User: Here are a 90-residue minibinder and its target, a Lysobacter protein containing a lysozyme inhibitor LprI-like N-terminal domain.

Target: MKLEPIWLLGLLLIAGRASAETAQAPTDQDVLRACAKEAHGSADPIGHNMRCLREARERIQRQLDDTYYRLNRNLPPAQREKLVASQVAWSRYYDAQTELTMARLQDMDSVTEYLRIRMMSFRLDELNAQNLITQLGSEGRK

Binder: MTEEEKKAEKIYDEFYKELKAKADEVLEKKAAGRPEDRPRIKKLKKEMGFLYFVKLAQVSDVTDNPKFPKRAFRLFLHYALLINEGDDNQ

In silico complex, binder last:
């Protein structure tokens, strides 16, 4: 079975109005600008940039975990099972894509880490769209 | 051409010159095959990645037009793949 994720920019456009009503995770552009700015004034800009990117990825990981946990708790059991399967598939994709990128962009760790952040940010947006579906469904029953 | 687009074009031209210079040195040293150059090659690759980040951040500060970051990424990938061609995947 092929486990390639679909880039869901179309889903983000569909959910765009409702996303404006919730707190947004930092975009990969926000991380890019923040880390570049911090690194510029440091004694070791390349090393500092790498540390900044690792810290940003860890923060996005926590946000993703929190969002997944909340979504998991709020779904009926049959839908929860599908969410679990989706997250397992995404994690496998994430690991495989990271390995591919590292093999093709050797010794360019900052770019690899940035691309990992992009994957996580997109996944977070996908999970936020799922939460929006739940939210709008409950409002429609009222 | 807008002032924002003129600034973005200047950033791209600087990126191209600096990126190409680093890539050319990597290719020259790889062709020479001297073991003592291996640390320098690795450092140059790391510098190319950081250069991309710096230039991308600069472009993002002067324009929202997505054509400029797309073009910068394609240029970076061109040279990154060129200098890694034929290497082991470790």
């Amino acid at each position: 079975m092929k486990l390639e994720p679909i880039w869901l920019l179309g889903l983000l456009l569909i959910a765009g109005r409702a996303s404006a009503e919730t707190a947004q995770a930092p975009t990969d552009q926000d991380v890019l600008r923040a880390c570049a700015k911090e690194a510029h004034g440091s004694a070791d800009p390349i090393g500092h940039n790498m540390r900044c990117l690792r810290e940003a990825r860890e923060r996005i990981q926590r946000q993703l975990d929190d969002t997944y946990y909340r979504l998991n708790r709020n779904l009926p059991p049959a839908q929860r099972e599908k969410l679990v399967a989706s997250q397992v598939a995404w994690s496998r994709y994430y690991d495989a894509q990271t390995e591919l990128t590292m093999a093709r962009l050797q010794d360019m760790d900052s770019v690899t880490e940035y691309l990992r952040i992009r994957m996580m940010s997109f996944r977070l947006d996908e999970l936020n769209a799922q939460n929006l579906i739940t939210q709008l469904g409950s409002e429609g029953r009222k | 051409m807008t002032e924002e687009e003129k600034k973005a074009e200047k950033i791209y031209d600087e990126f191209y010159k600096e990126l190409k210079a680093k890539a050319d040195e990597v290719l020259e040293k790889k062709a020479a095959g001297r073991p003592e150059d291996r640390p320098r090659i690795k450092k140059l690759k790391k510098e190319m990645g950081f250069l991309y980040f710096v230039k991308l951040a600069q472009v993002s500060d002067v324009t929202d037009n997505p054509k400029f970051p797309k073009r910068a990424f394609r240029l970076f990938l061109h040279y990154a793949l060129l200098i890694n061609e034929g290497d082991d995947n470790q």

How does the binder sit?

Model: Its second helix lays F50 against target A39, P45, I46 and N49, while K45 forms a salt bridge with target D107. Its third helix helps surround target M108. All structures and binding effects here are computed estimates, not measurements. Each mutant is compared with the parent, the best design so far.

User: K45 also touches target M108. Which binds more tightly, K45→G + F50→R or the parent?

Model: The parent, by a wide predicted margin. The mutant has no reliable placement. Losing a salt bridge and putting charge on a largely nonpolar patch could both hurt.

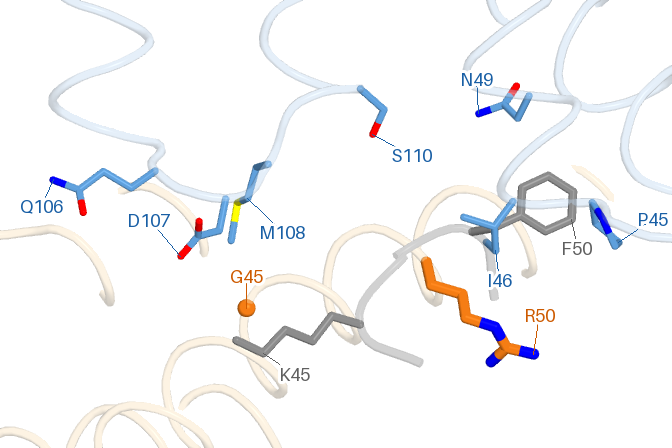
K45→G + F50→R near target P45, I46, D107 and M108, with old side chains gray, new ones orange and target residues blue. Here and below, any dashes link polar atoms that lie close in one sampled model; the discussion ignores those that don't recur across predictions.

User: I83 touches target M108, D87 and N89 graze target Q106, and Q90 has no steady partner. Would I83→W + D87→L + N89→I + Q90→T improve the binder?

Model: Probably not; it looks worse, and its position is uncertain. Tryptophan may crowd target M108, but no mutation is isolated.

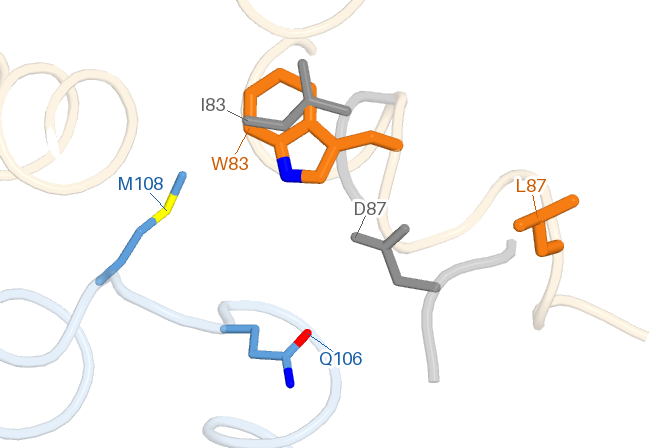
I83→W and D87→L near target Q106 and M108.

User: K45 pairs with target D107, while G49, N84 and N89 skim the target between A103 and V111. Does K45→F + G49→L + N84→F + N89→S weaken or strengthen binding?

Model: It greatly weakens predicted binding, leaving no dependable arrangement. Three bulky nonpolar groups may fit poorly around the target's loop.

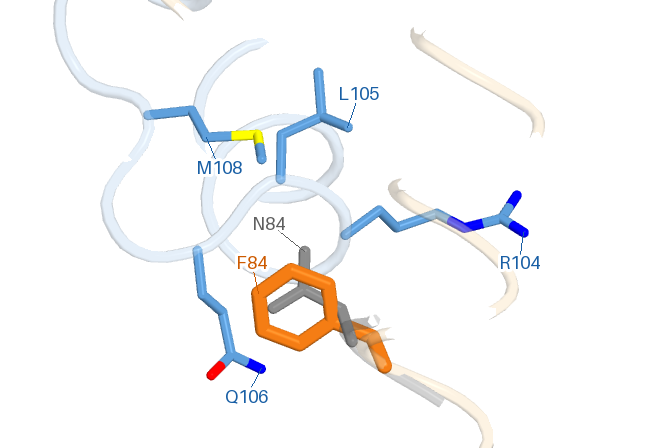
N84→F, overlaid on the parent's pose, near target R104, L105, Q106 and M108.

User: Binder F53 rests against target L32, L53 and Y114. Does F53→L gain or lose affinity?

Model: It gains a great deal of predicted affinity and becomes the parent. Leucine keeps target L32 and Y114 and adds S110 and V111. Elsewhere, binder E47 reaches target I46 and binder S60 hydrogen-bonds to target R33, though binder L77 leaves target L105. A smaller hydrophobic side chain probably lets the helix settle better.

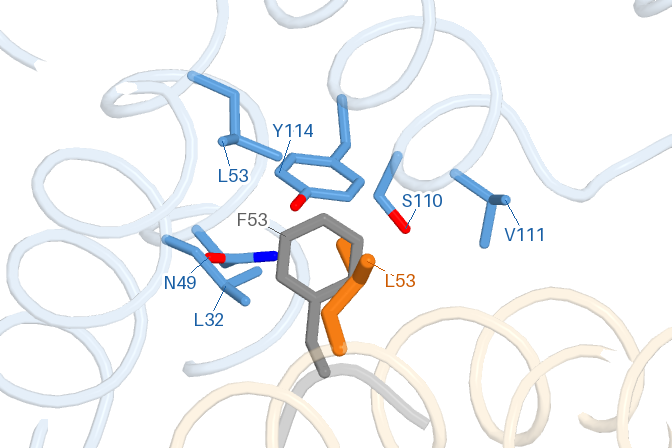
F53→L among target L32, S110, V111 and Y114.

User: S60 has that hydrogen bond, and N84 only brushes the target's loop. Weaker or stronger with S60→Y + N84→Q?

Model: Stronger in the prediction, so both carry forward. Y60 lies against target Q29, L32 and R33, while Q84 meets target L105 and hydrogen-bonds to the Q106 backbone. The added packing may outweigh a lost salt bridge between binder K46 and target D109.

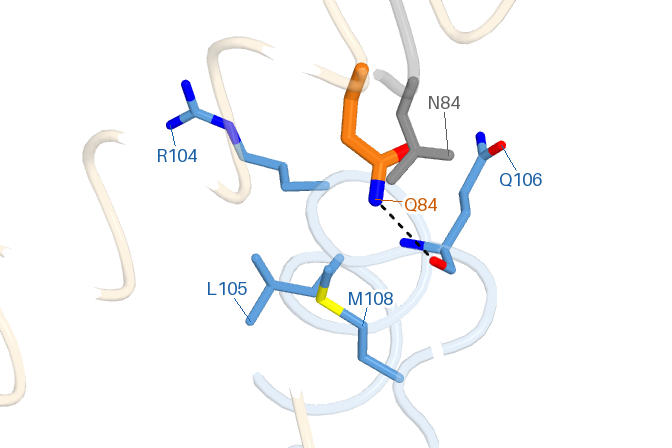
N84→Q beside target L105 and Q106.

User: L81 leans on target R104. Which binds more tightly, L81→V or the parent?

Model: Neither; they are predicted to be equivalent, so the parent stays. Valine loses that contact, and binder F76 leaves target L105, apparently at little cost.

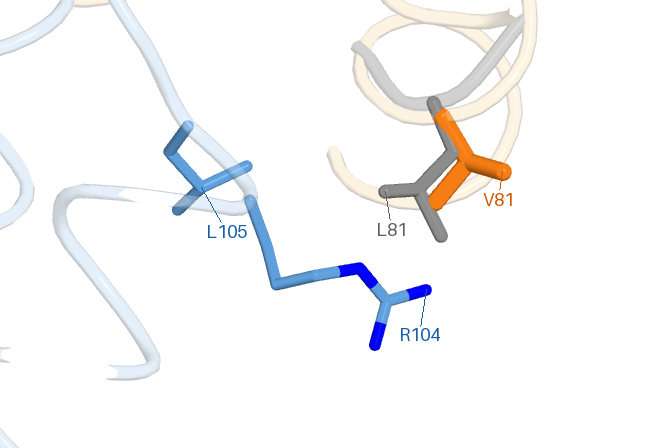
L81→V beside target R104 and L105.

User: Would L81→K, at that same contact, make the binder better?

Model: Probably not; it looks unchanged. Lysine finds no lasting partner, again suggesting that leucine's packing is dispensable.

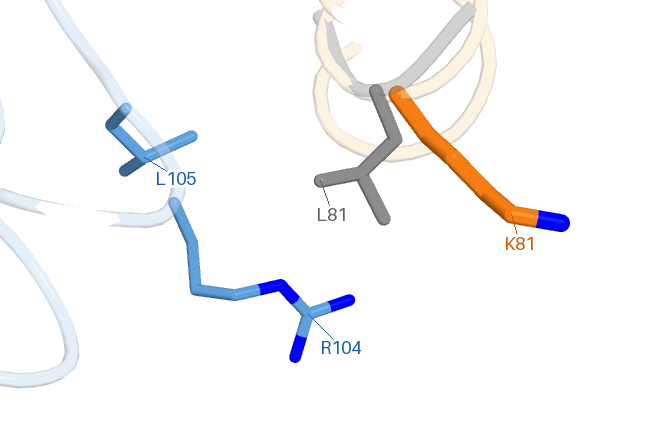
L81→K beside target R104 and L105.

User: E18, in the binder's first helix, has no steady target contact. Does E18→Q weaken or strengthen binding?

Model: Neither; predicted binding holds. Glutamine also stays off the interface, although binder L81 slips off target R104.

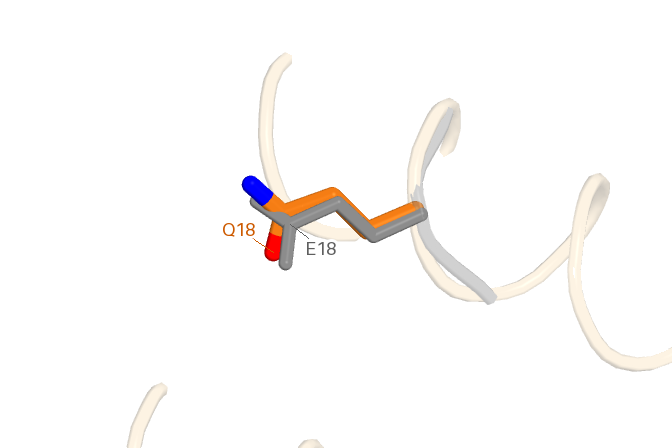
E18→Q, with no target residue close enough to draw.

User: K46 shares a backbone-to-backbone hydrogen bond with target D107. Tell me whether K46→A gains or loses affinity.

Model: Neither; computed affinity is unchanged. Alanine touches target I46 and keeps the bond, which needs no lysine side chain.

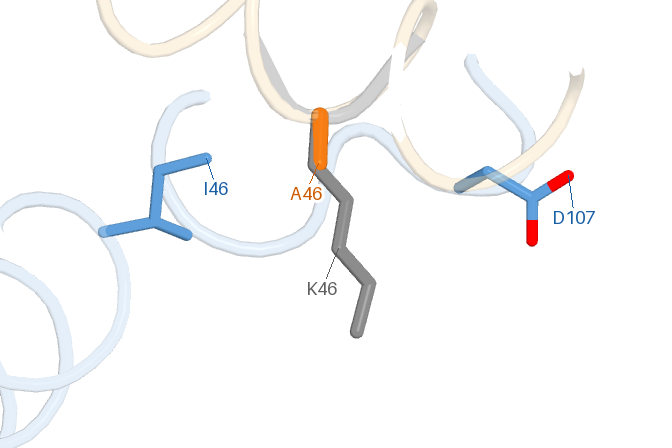
K46→A near target I46 and D107, with the parent overlaid on the new pose.

User: K43 lacks a steady partner, and Q84 bonds to target Q106. Weaker or stronger with K43→Q + Q84→N?

Model: Neither, as modelled, so the parent stays. Q43 grazes target I46, and the shorter N84 bonds to the backbone of target R104 instead, perhaps an even trade.

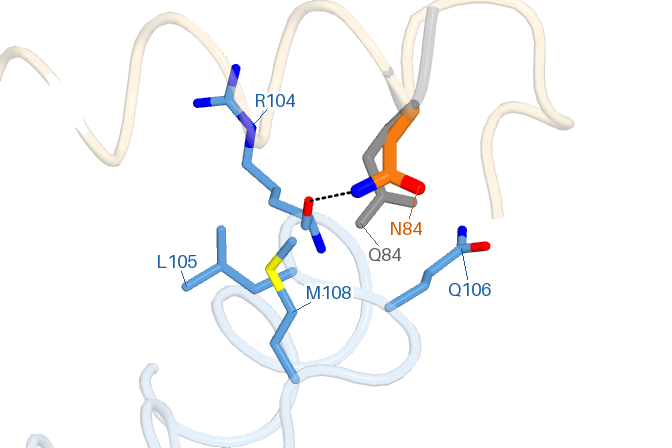
Q84→N beside target R104 and Q106.

User: Y60 covers target Q29, L32 and R33, and F76 covers target L105, M108 and V111. Which binds more tightly, Y60→E + F76→V or the parent?

Model: The parent is predicted to. Both replacements hardly reach the target, and hydrogen bonds to target Q106 and D107 disappear, though binder K46 regains target D109. Losing aromatic surface at either position could explain it.

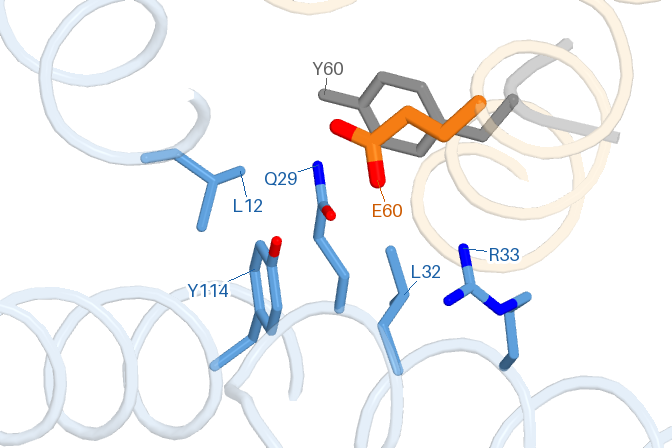
Y60→E near target Q29, L32 and R33.

User: K45 and D61 pair with target D107 and R33 respectively, while binder L53 and A57 touch target L32. Would K45→V + L53→G + A57→S + D61→I help?

Model: Probably not; it looks far worse, with no trustworthy placement. Likely causes include lost salt bridges, lost packing and a helix loosened by glycine.

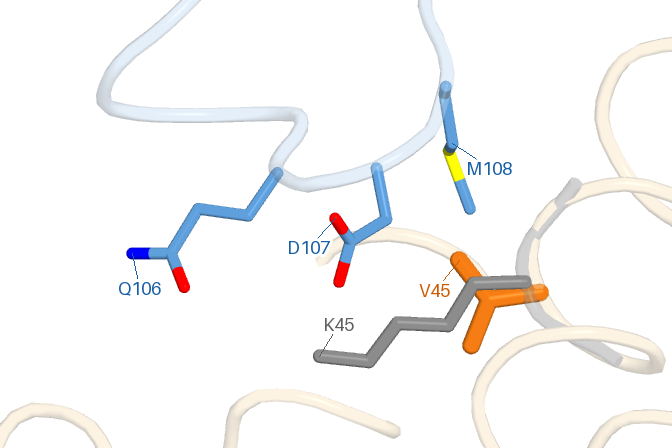
K45→V near target Q106, D107 and M108.

User: F73 has no steady partner, L81 touches target R104, I83 grazes target M108, and Q84 bonds to target Q106. Does F73→E + L81→D + I83→V + Q84→N weaken or strengthen binding?

Model: It strengthens predicted binding, and all four carry forward. E73 and D81 form salt bridges with target R118 and R104 respectively. V83 still grazes target M108, and N84 bonds to the target R104 backbone. Matching the arginines with acids plausibly helps, but no single mutation can be credited.

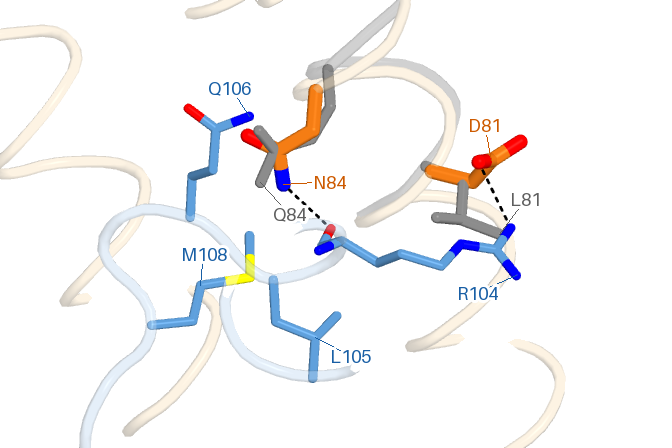
L81→D and Q84→N beside target R104 and Q106.

User: N89 now rests on target A103 and Q106. Does N89→R gain or lose affinity?

Model: Neither; expected affinity is level. Arginine makes no lasting contact, so this binder loop position probably contributes little.

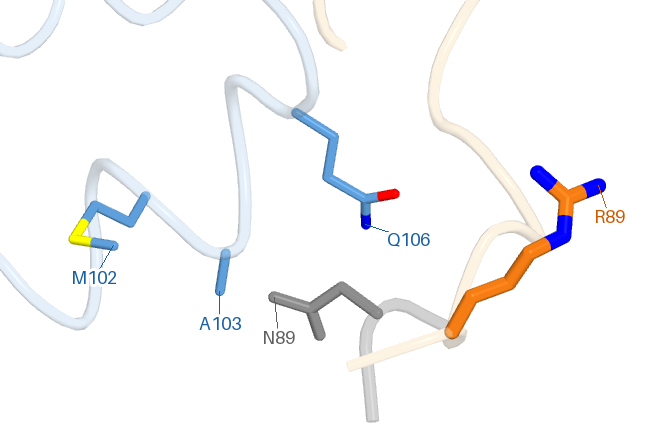
N89→R near target M102, A103 and Q106.

User: Y60 and D61 both meet target R33. Weaker or stronger with Y60→H + D61→E?

Model: Neither, by prediction. Histidine retains only target Q29, while the longer glutamate keeps the salt bridge and lies along target R33, possibly compensating.

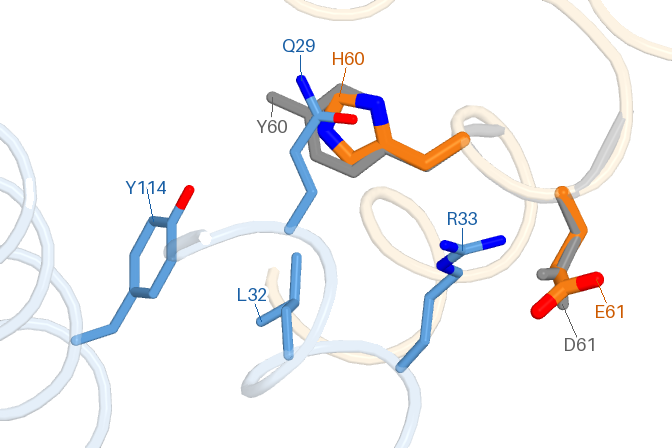
Y60→H + D61→E near target Q29, L32 and R33.

User: F50 still sits on target A39, P45, I46 and N49. Which binds more tightly, F50→W or the parent?

Model: Neither; the predictions look equivalent. Tryptophan keeps those contacts and adds target A36, and binder D61 settles against target R33. The contacts don't explain why nothing is gained.

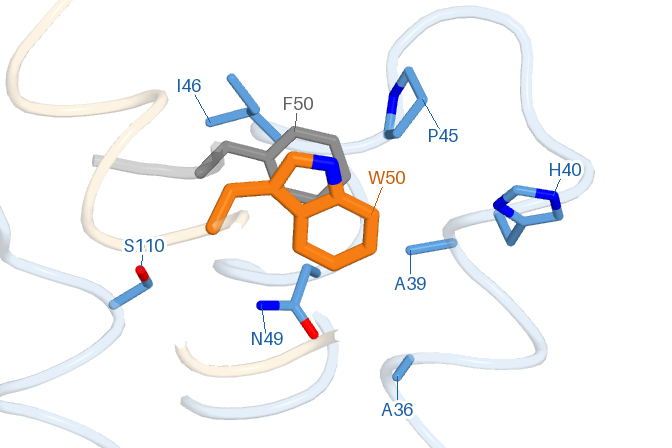
F50→W among target A36, A39, P45, I46 and N49.

User: Y60 still covers target Q29, L32 and R33, and N84 bonds to target R104. Would Y60→H + N84→Q be better?

Model: Probably not; it looks unchanged. H60 keeps target Q29 and R33, and Q84 bonds to the backbone of target Q106, a residue binder N89 now leaves. Either amide seems to serve at position 84.

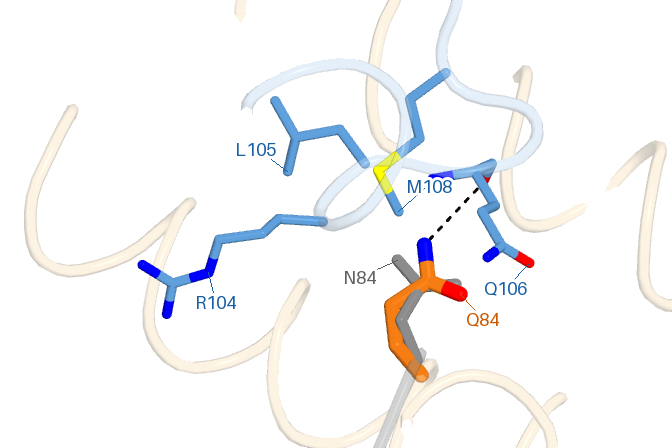
N84→Q beside target R104 and Q106.

User: E73 pairs with target R118. E47 brushes target I46, G49 target S110 and V111, and V83 target M108. Does E47→D + G49→Q + E73→Y + V83→R weaken or strengthen binding?

Model: It sharply weakens predicted binding. Q49 hydrogen-bonds to the target backbone around S110, but the binder shifts, losing packing and its backbone bond at target D107. Y73 also gives up the salt bridge. Glutamine may pry open a close fit, though its effect is not isolated.

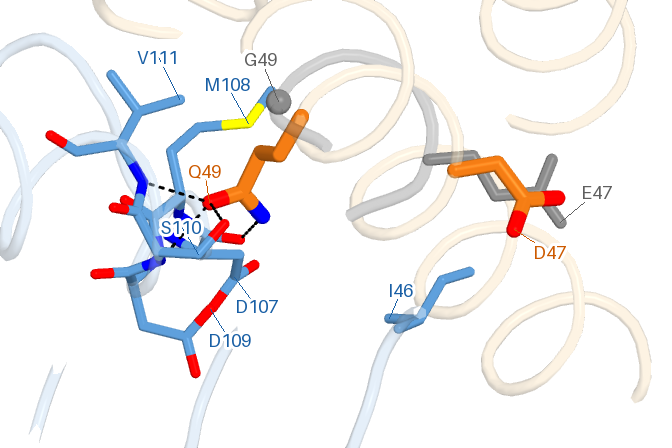
E47→D and G49→Q near target I46, D107, S110 and V111.

User: Which design is best overall, and what does this target want?

Model: The one carrying F53→L + S60→Y + F73→E + L81→D + I83→V, predicted to be far better than the start: MTEEEKKAEKIYDEFYKELKAKADEVLEKKAAGRPEDRPRIKKLKKEMGFLYLVKLAQVYDVTDNPKFPKRAERLFLHYADLVNEGDDNQ

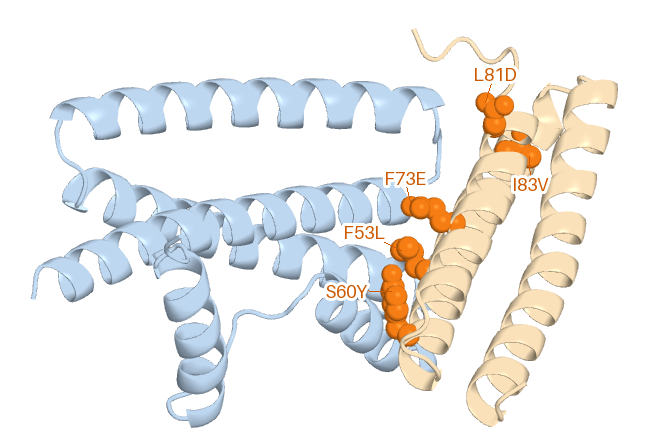
The final complex, with the target pale blue, the binder pale orange and side chains that differ from the start as orange spheres.

The predictions favor a hydrophobic center on the binder: an aromatic ring at 50, F76 against target M108 and V111, and, most clearly, leucine rather than phenylalanine at 53. Around it, they favor a ring at 60, an amide at 84 reaching the target backbone, and complementary charges, with binder K45, D61, E73 and D81 facing target D107, R33, R118 and R104 respectively. Much of that evidence comes from combined mutations.

Binder positions 18, 46 and 89 tolerate the changes tried. The predictions disfavor combinations that put bulk at 49, put charge at 50, strip packing from 53 or 76, or disturb the hold on target D107.